Biochemist: A phenylalanine sits on a strand beside a lysine-bearing loop in our target, a DUF669 domain-containing protein from Listeria. The binder is a 91-residue minibinder.

Target sequence: MKYNLSDFQSSVPEGIVLFKILEASEDCIFTKKAEEQAVIAMTLEITSPINKRLTETITSYRLFINSHDKSPFYQFLKAVSLALNSSGIDDVKELIGLGGEVDYRRVPSKNSDRTFARFSNWIIWSPPEICHQQLDHYQAEVNDWSDVDDFV

Starting binder: GMSFKELAKKINKKKVNPKELVEKLKKVLEKYLEDEEFDQQTEFSENILEDGDDDEDILEKVIDYIKELDGFDDGIEEEAEEVAKDFGLNQ

This is the structural model for those sequences.
């Protein structure tokens, strides 16, 4: 198609996107009752699978801890555990560099004219099959990974 | 007040519409949660109910869902009990 409308887009369309976790940390926010709520805060790079020139950085995506097995937190952790062939993670820094596919939606905020990101249905790719998933921080980016690895 | 389990038994006897109850309980949570947290802690509520669940199972799953939301157990639990009680008593 000579004139593809996607060539004129300025933002990553909603739907299935490619992602890469650039930063991850533990954080606390205050609830409306002034109680602290623990979160995992992540910076994600998302890319349109249809137009790979369309990329955005989602800063400070907060994943709210919830032990319910249908919660977004549990589903994310389950996808991570599958990708790492583990029962979980010991440190949130283990999330950095993970990538894959995820369903991306923009949700309107009640209190502003802005939106916040919703991610669901995570598919996290296993790191290169060193099968041992014990890449040095330093050398992970050079292995037999997809084109996404070239960003590291 | 009456425990969630005791209240659930009374509501179950009155044939509760579970989707309507879930929506009312989400409004309780809305008072205590910021927009982003509310979205994550309530989005999956449509997935906790299964076809073929009887009314008692549905109410128990809804109550367990609310109790799993951390950080609000002293105020959320009491207010959720009042919503469930009023819903069941006004039928």
């Amino acid at each position: 198609m000579k004139y593809n409308l996607s060539d004129f887009q300025s933002s990553v369309p909603e739907g299935i996107v490619l992602f890469k976790i650039l930063e991850a940390s533990e954080d606390c926010i205050f609830t409306k009752k002034a109680e602290e709520q623990a979160v995992i805060a992540m910076t994600l790079e998302i890319t349109s699978p249809i137009n790979k020139r369309l990329t955005e950085t989602i800063t400070s995506y907060r994943l709210f801890i919830n032990s319910h097995d249908k919660s977004p937190f549990y589903q994310f952790l389950k996808a991570v555990s599958l990708a790492l062939n583990s029962s979980g993670i010991d440190d949130v820094k283990e999330l950095i560099g993970l990538g894959g596919e995820v369903d991306y939606r923009r949700v309107p905020s009640k209190n502003s004219d802005r939106t916040f990101a919703r991610f669901s249905n995570w598919i996290i790719w296993s790191p290169p099959e060193i099968c041992h998933q014990q890449l040095d921080h330093y050398q992970a980016e050079v292995n037999d990974w997809s084109d996404v690895d070239d960003f590291v | 007040g009456m425990s969630f389990k005791e209240l659930a038994k009374k509501i179950n006897k009155k044939k509760v519409n579970p989707k309507e109850l879930v929506e009312k309980l989400k409004k309780v949570l809305e008072k205590y949660l910021e927009d982003e947290e509310f979205d994550q802690q309530t989005e999956f509520s449509e997935n906790i109910l299964e076809d073929g669940d009887d009314d008692e199972d549905i109410l128990e799953k809804v109550i367990d869902y609310i109790k799993e939301l951390d950080g609000f157990d002293d105020g959320i639990e009491e207010e959720a009990e009042e919503v469930a009680k009023d819903f069941g008593l006004n039928q």

How should I take the results?

Structural biologist: Every structure and binding effect here is computed, not measured, however plausible it sounds.

Biochemist: The first round is p.Tyr32Met + p.Glu37Asp. Binder Tyr32, in helix 2, rests against target Lys33, and Glu37, in helix 3, against target Phe64. What happens?

Structural biologist: Predicted binding is far weaker, and no reliable pose emerges. Losing the ring or shortening the acid could each cost packing, but their effects can't be separated.

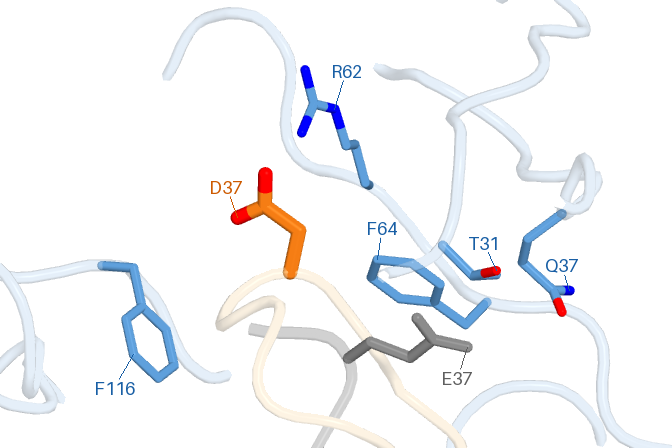
p.Glu37Asp overlaid on the earlier pose near target Arg62, Phe64 and Phe116, with the old side chain gray, the new one orange and target residues blue. Dashes in these pictures mark polar contacts in a single prediction; only those that persist from model to model count as bonds in the text.

Biochemist: From the starting design again, what about p.Tyr32Phe + p.Glu34Arg? Binder Tyr32 touches target Lys33, and Glu34, in a loop, touches target Lys32.

Structural biologist: The pair is far inferior by the score, with no dependable placement. Arginine may be repelled by those lysines, though the missing tyrosine hydroxyl could also matter.

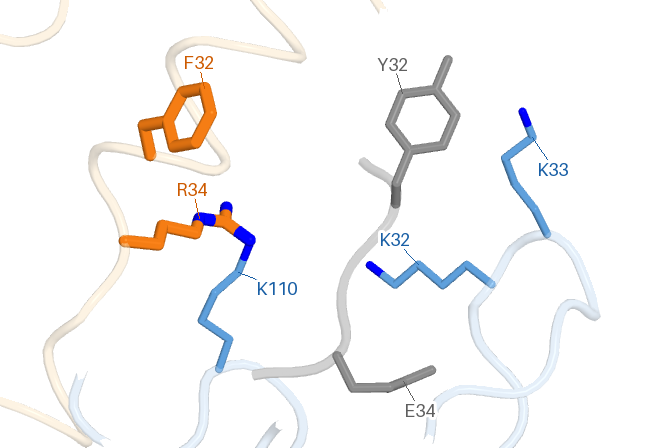
p.Tyr32Phe + p.Glu34Arg overlaid on the earlier pose, with target Lys32, Lys33 and Lys110.

Biochemist: And p.Leu33Val? This binder loop residue makes a backbone hydrogen bond to target Lys32.

Structural biologist: Predicted binding is weaker, and the pose is uncertain. Valine branches close to the backbone, so it may disfavor the loop shape that presents that bond.

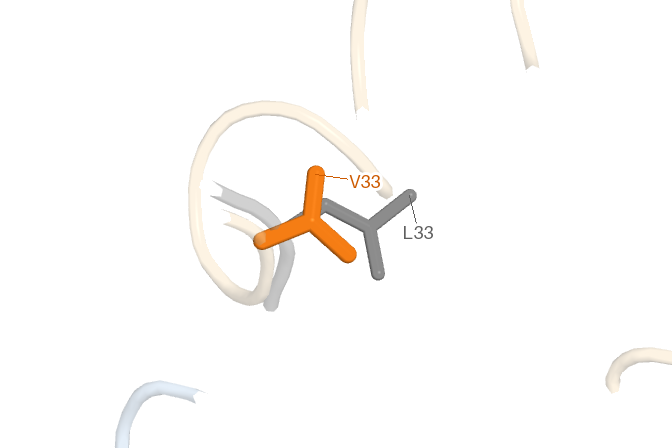
p.Leu33Val, with no target residue near enough to draw.

Biochemist: Next is p.Gly71Lys, in binder helix 4. The glycine only grazes target Glu35.

Structural biologist: Predicted binding is stronger, making this the best design so far. Lys71 forms a backbone hydrogen bond with target Gln37, and binder Asn47 gains a bond to the backbone of target Lys70. Binder Glu30 trades its backbone bond with target Lys32 for one with Lys110, losing its salt bridge there. Lysine may steady the helix better than glycine, and its charge may suit nearby target Glu35.

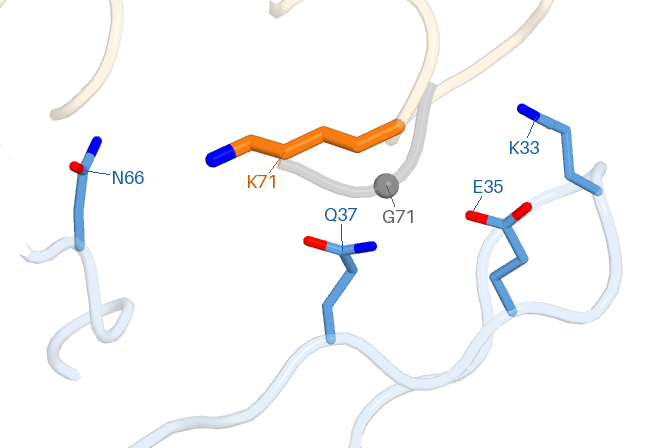
p.Gly71Lys with target Lys33, Glu35, Gln37 and Asn66.

Biochemist: With Lys71 carried forward, what does p.Glu43Asn do? Binder Glu43, in helix 3, now lies against target Pro72.

Structural biologist: It leaves the design far inferior by the score, without a trustworthy pose. Asparagine is shorter, uncharged and less favorable in a helix, any of which might loosen this contact.

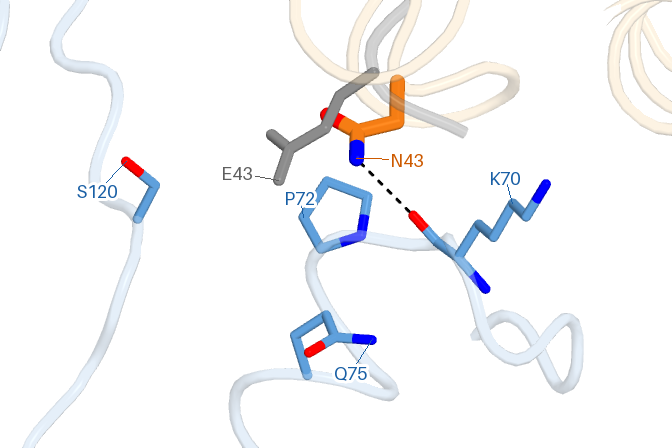
p.Glu43Asn with target Lys70, Pro72, Gln75 and Ser120.

Biochemist: In the same helix, consider p.Glu36Pro. Binder Glu36 forms a salt bridge with target Arg62 and leans on Phe116.

Structural biologist: Predicted binding is much weaker, and the binder finds no convincing position. Proline cannot make that salt bridge, and its rigid ring may also distort the helix.

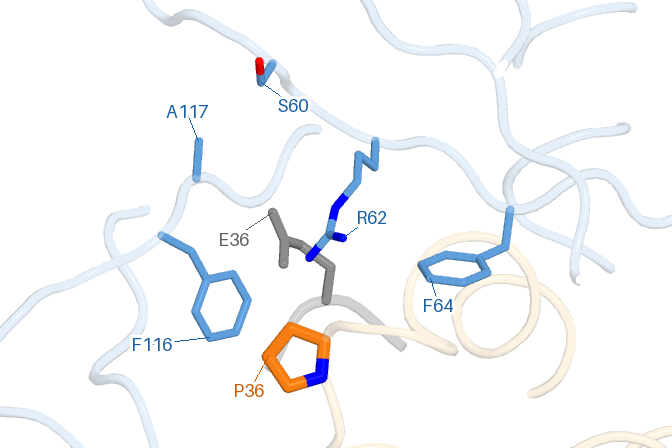
p.Glu36Pro overlaid on the earlier pose, with target Arg62, Phe64 and Phe116.

Biochemist: What about p.Asp35Ala + p.Asp39Thr, also in helix 3? Binder Asp35 hydrogen-bonds to target Ser109 and the Lys110 backbone, while Asp39 pairs with target Arg118. Both touch target Phe116.

Structural biologist: By the score it is far inferior, and the docking is unresolved. Removing both carboxylates probably strips away polar anchors, though this round cannot apportion the loss.

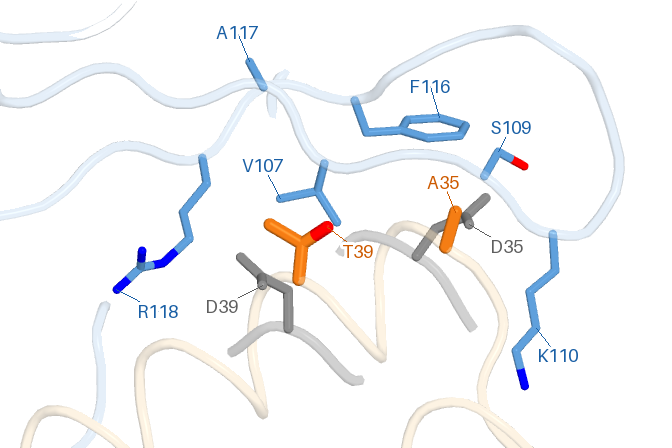
p.Asp35Ala + p.Asp39Thr with target Ser109, Lys110, Phe116 and Arg118.

Biochemist: Now p.Glu37Gln + p.Leu69Met. Binder Glu37 rests on target Phe64, and Leu69, in helix 4, has no persistent target contact.

Structural biologist: This gives stronger predicted binding and becomes the best design so far. Binder Gln37 keeps the Phe64 contact and hydrogen-bonds to the target's own Gln37, while Met69 still makes no lasting contact. Elsewhere, binder Leu33 gains a backbone bond to target Lys110, Asp73 meets target Lys32, and Glu77 pairs with target Lys33. A neutral amide with glutamate's reach may suit the aromatic neighbor, but neither replacement can take the credit alone.

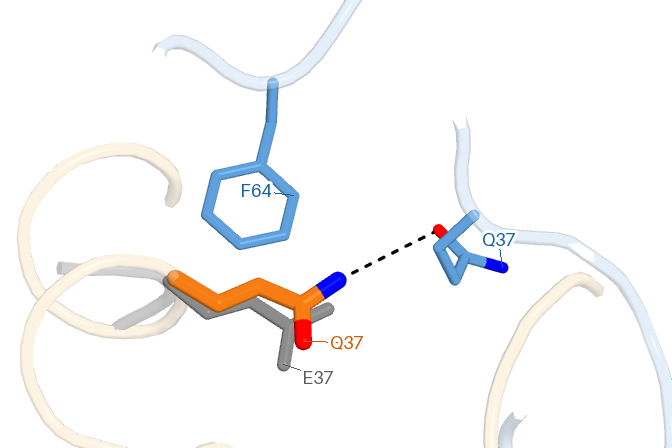
p.Glu37Gln with target Gln37 and Phe64.

Biochemist: Keeping those two, what comes of p.Lys71His + p.Phe72Lys? In helix 4, binder Lys71 has its backbone bond with target Gln37, and Phe72 lies against that same residue.

Structural biologist: Predicted binding is far weaker. The binder shifts, both new residues merely brush target Glu35, and the backbone bonds from binder Glu30 and Leu33 to target Lys110 disappear. Losing the phenyl ring, the lysine at 71, or both may unseat helix 4.

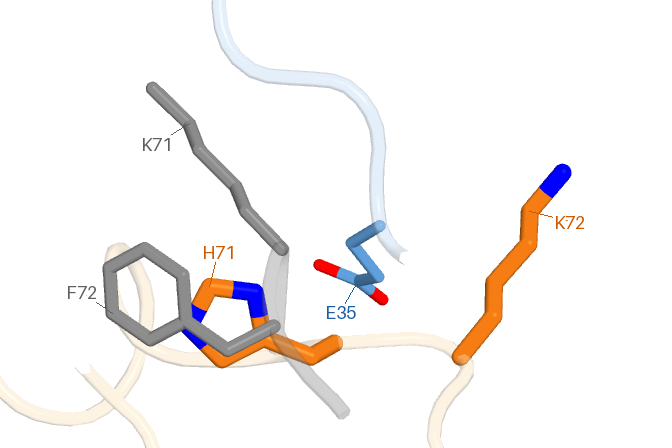
p.Lys71His + p.Phe72Lys near target Glu35, with the old binder overlaid on the new pose.

Biochemist: Then p.Asp35Asn + p.Gln40Asp? Binder Asp35 holds target Ser109 and Lys110. Gln40, in helix 3, hydrogen-bonds to the backbone of target Arg62 and Phe64 and touches Leu63 and Pro72.

Structural biologist: That variant is greatly inferior by the score and has no credible pose. Glutamine's amide can both donate and accept hydrogen bonds along a strand, whereas the shorter aspartate only accepts. Neutralizing Asp35 may contribute too.

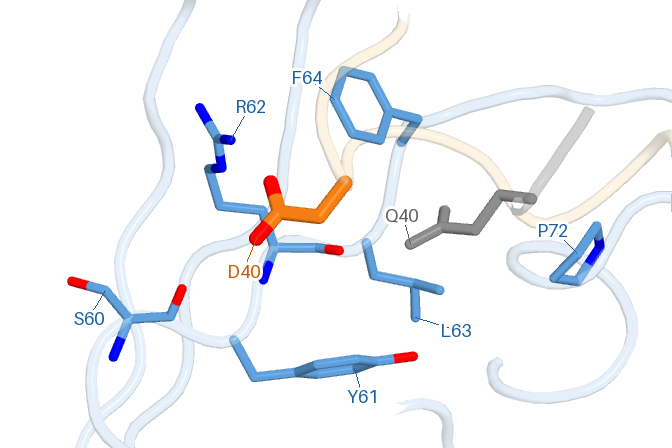
p.Gln40Asp overlaid on the earlier pose, with target Arg62, Leu63, Phe64 and Pro72.

Biochemist: What about p.Val62Ile? Binder Val62, in helix 4, makes no sustained contact with the target.

Structural biologist: Predicted binding comes out much weaker. Ile62 has no such contact either, yet binder Glu30 and Leu33 lose their backbone bonds to target Lys110, and Glu43 leaves target Pro72. Binder Gln40 and Gln41 gain contact with target Phe64. The extra carbon might disturb the binder's internal packing, but nothing at position 62 directly explains the result.

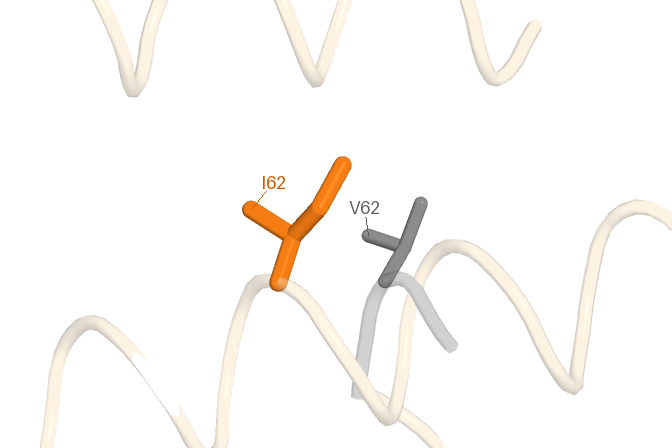
p.Val62Ile with the old binder overlaid on the new pose and no target residue near enough to draw.

Biochemist: Next, p.Asp35Tyr alone. Binder Asp35 bonds to target Ser109 and Lys110 and nestles against Phe116.

Structural biologist: It is far inferior by the score, with no settled pose. Alanine, asparagine and tyrosine all lack the negative charge, so this loop probably favors a compact carboxylate. Only tyrosine is tested alone, however, and its bulk could also be responsible.

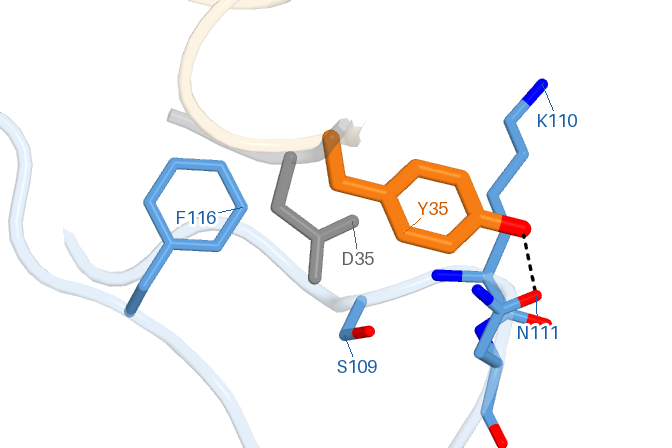
p.Asp35Tyr with target Ser109, Lys110, Asn111 and Phe116.

Biochemist: And p.Ser45Ala? Binder Ser45 sits in helix 3 without a regular target partner.

Structural biologist: Predicted binding is stronger, so this is now the best design so far. Ala45 has no regular partner either, and contacts don't account for the gain. Alanine favors helices more than serine does, so it may stabilize the binder's main contact helix.

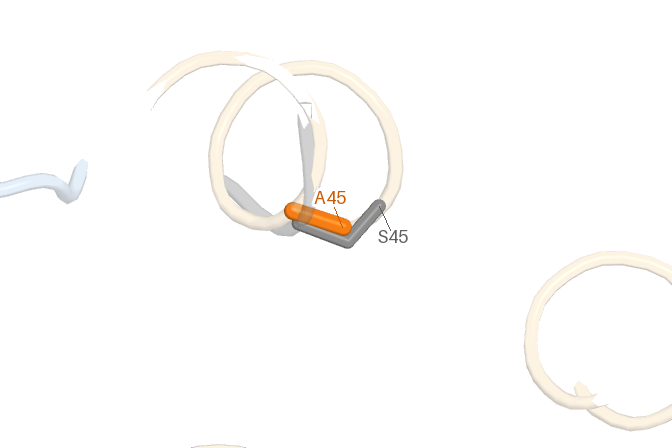
p.Ser45Ala, with no target residue close enough to show.

Biochemist: With Ala45 retained, consider p.Asp51Trp. Binder Asp51, in helix 3, touches target Lys70 and forms a salt bridge with it.

Structural biologist: Much weaker binding is predicted. Tryptophan still lies against Lys70, but the salt bridge is gone, suggesting that a larger surface cannot replace the charge pairing.

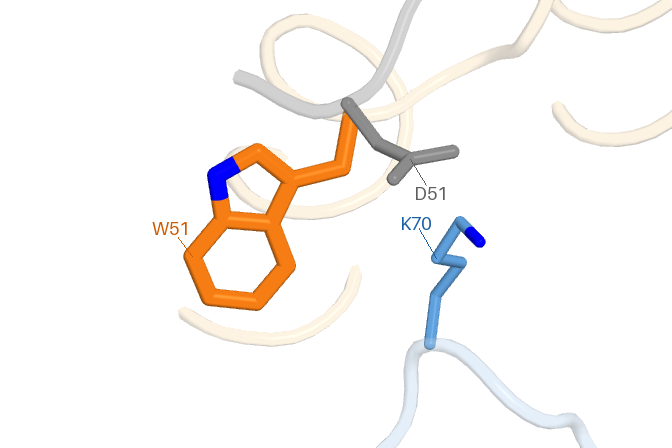
p.Asp51Trp with target Lys70.

Biochemist: What does p.Lys71Tyr do? In the current design, binder Lys71 only skims target Thr31, Lys33, Glu35 and Gln37.

Structural biologist: By the score, the result is far inferior. Tyr71 just brushes target Gln37, binder Leu33 loses its backbone bond to target Lys110, and Asp73 loses a salt bridge to target Lys32. Given the glycine and histidine results, a flexible, positive side chain seems to suit this spot even without firm contacts.

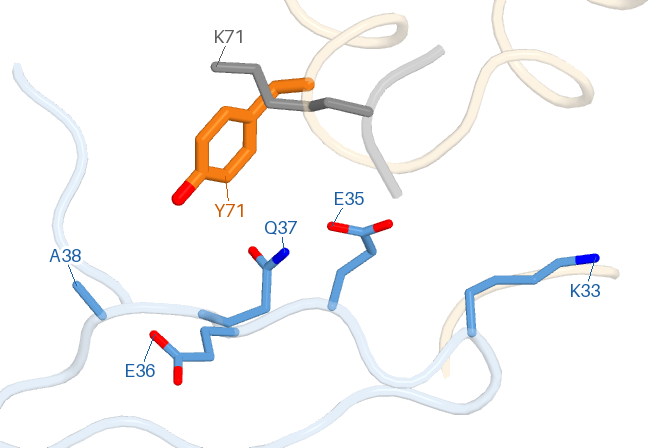
p.Lys71Tyr with target Lys33, Glu35 and Gln37.

Biochemist: Which design is best overall?

Structural biologist: The one carrying p.Glu37Gln + p.Ser45Ala + p.Leu69Met + p.Gly71Lys. Its predicted binding is far stronger than the starting design's, and its interface is modelled with confidence.

Final binder: GMSFKELAKKINKKKVNPKELVEKLKKVLEKYLEDEQFDQQTEFAENILEDGDDDEDILEKVIDYIKEMDKFDDGIEEEAEEVAKDFGLNQ

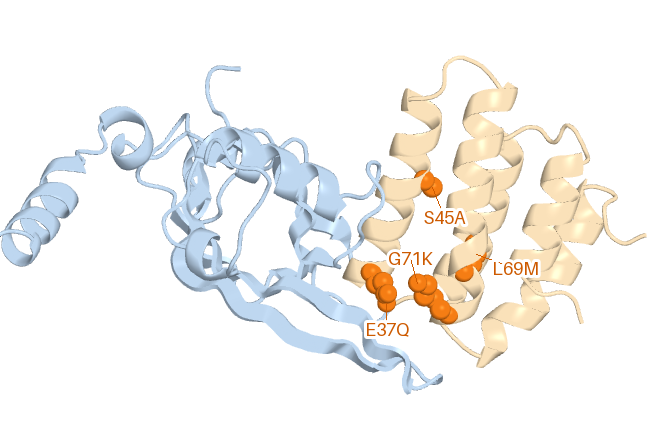
The final complex, with the target pale blue, the binder pale orange and side chains that differ from the start as orange spheres.

Biochemist: So what does this target want from a binder?

Structural biologist: The predictions favor an acidic helix 3 facing the target's basic and aromatic residues. Binder Asp35 holds target Ser109 and Lys110, while binder Glu36, Asp39 and Asp51 pair with target Arg62, Arg118 and Lys70, respectively. Binder Gln40 offers an amide to the strand backbone, Gln37 covers target Phe64, and Glu43 meets target Pro72. Binder Phe44, never varied, supplies a ring against target His68, Lys70 and Ser71.

Around that helix, the predictions favor backbone bonds from binder Glu30 and Leu33 to target Lys110, and acids at binder positions 73 and 77 for target Lys32 and Lys33. They also prefer lysine at binder position 71, alanine at 45 and valine at 62, despite little or no direct contact. They argue against replacing the anchoring acids with aromatics or proline, shortening Glu43, putting valine at 33 or placing a ring at 71.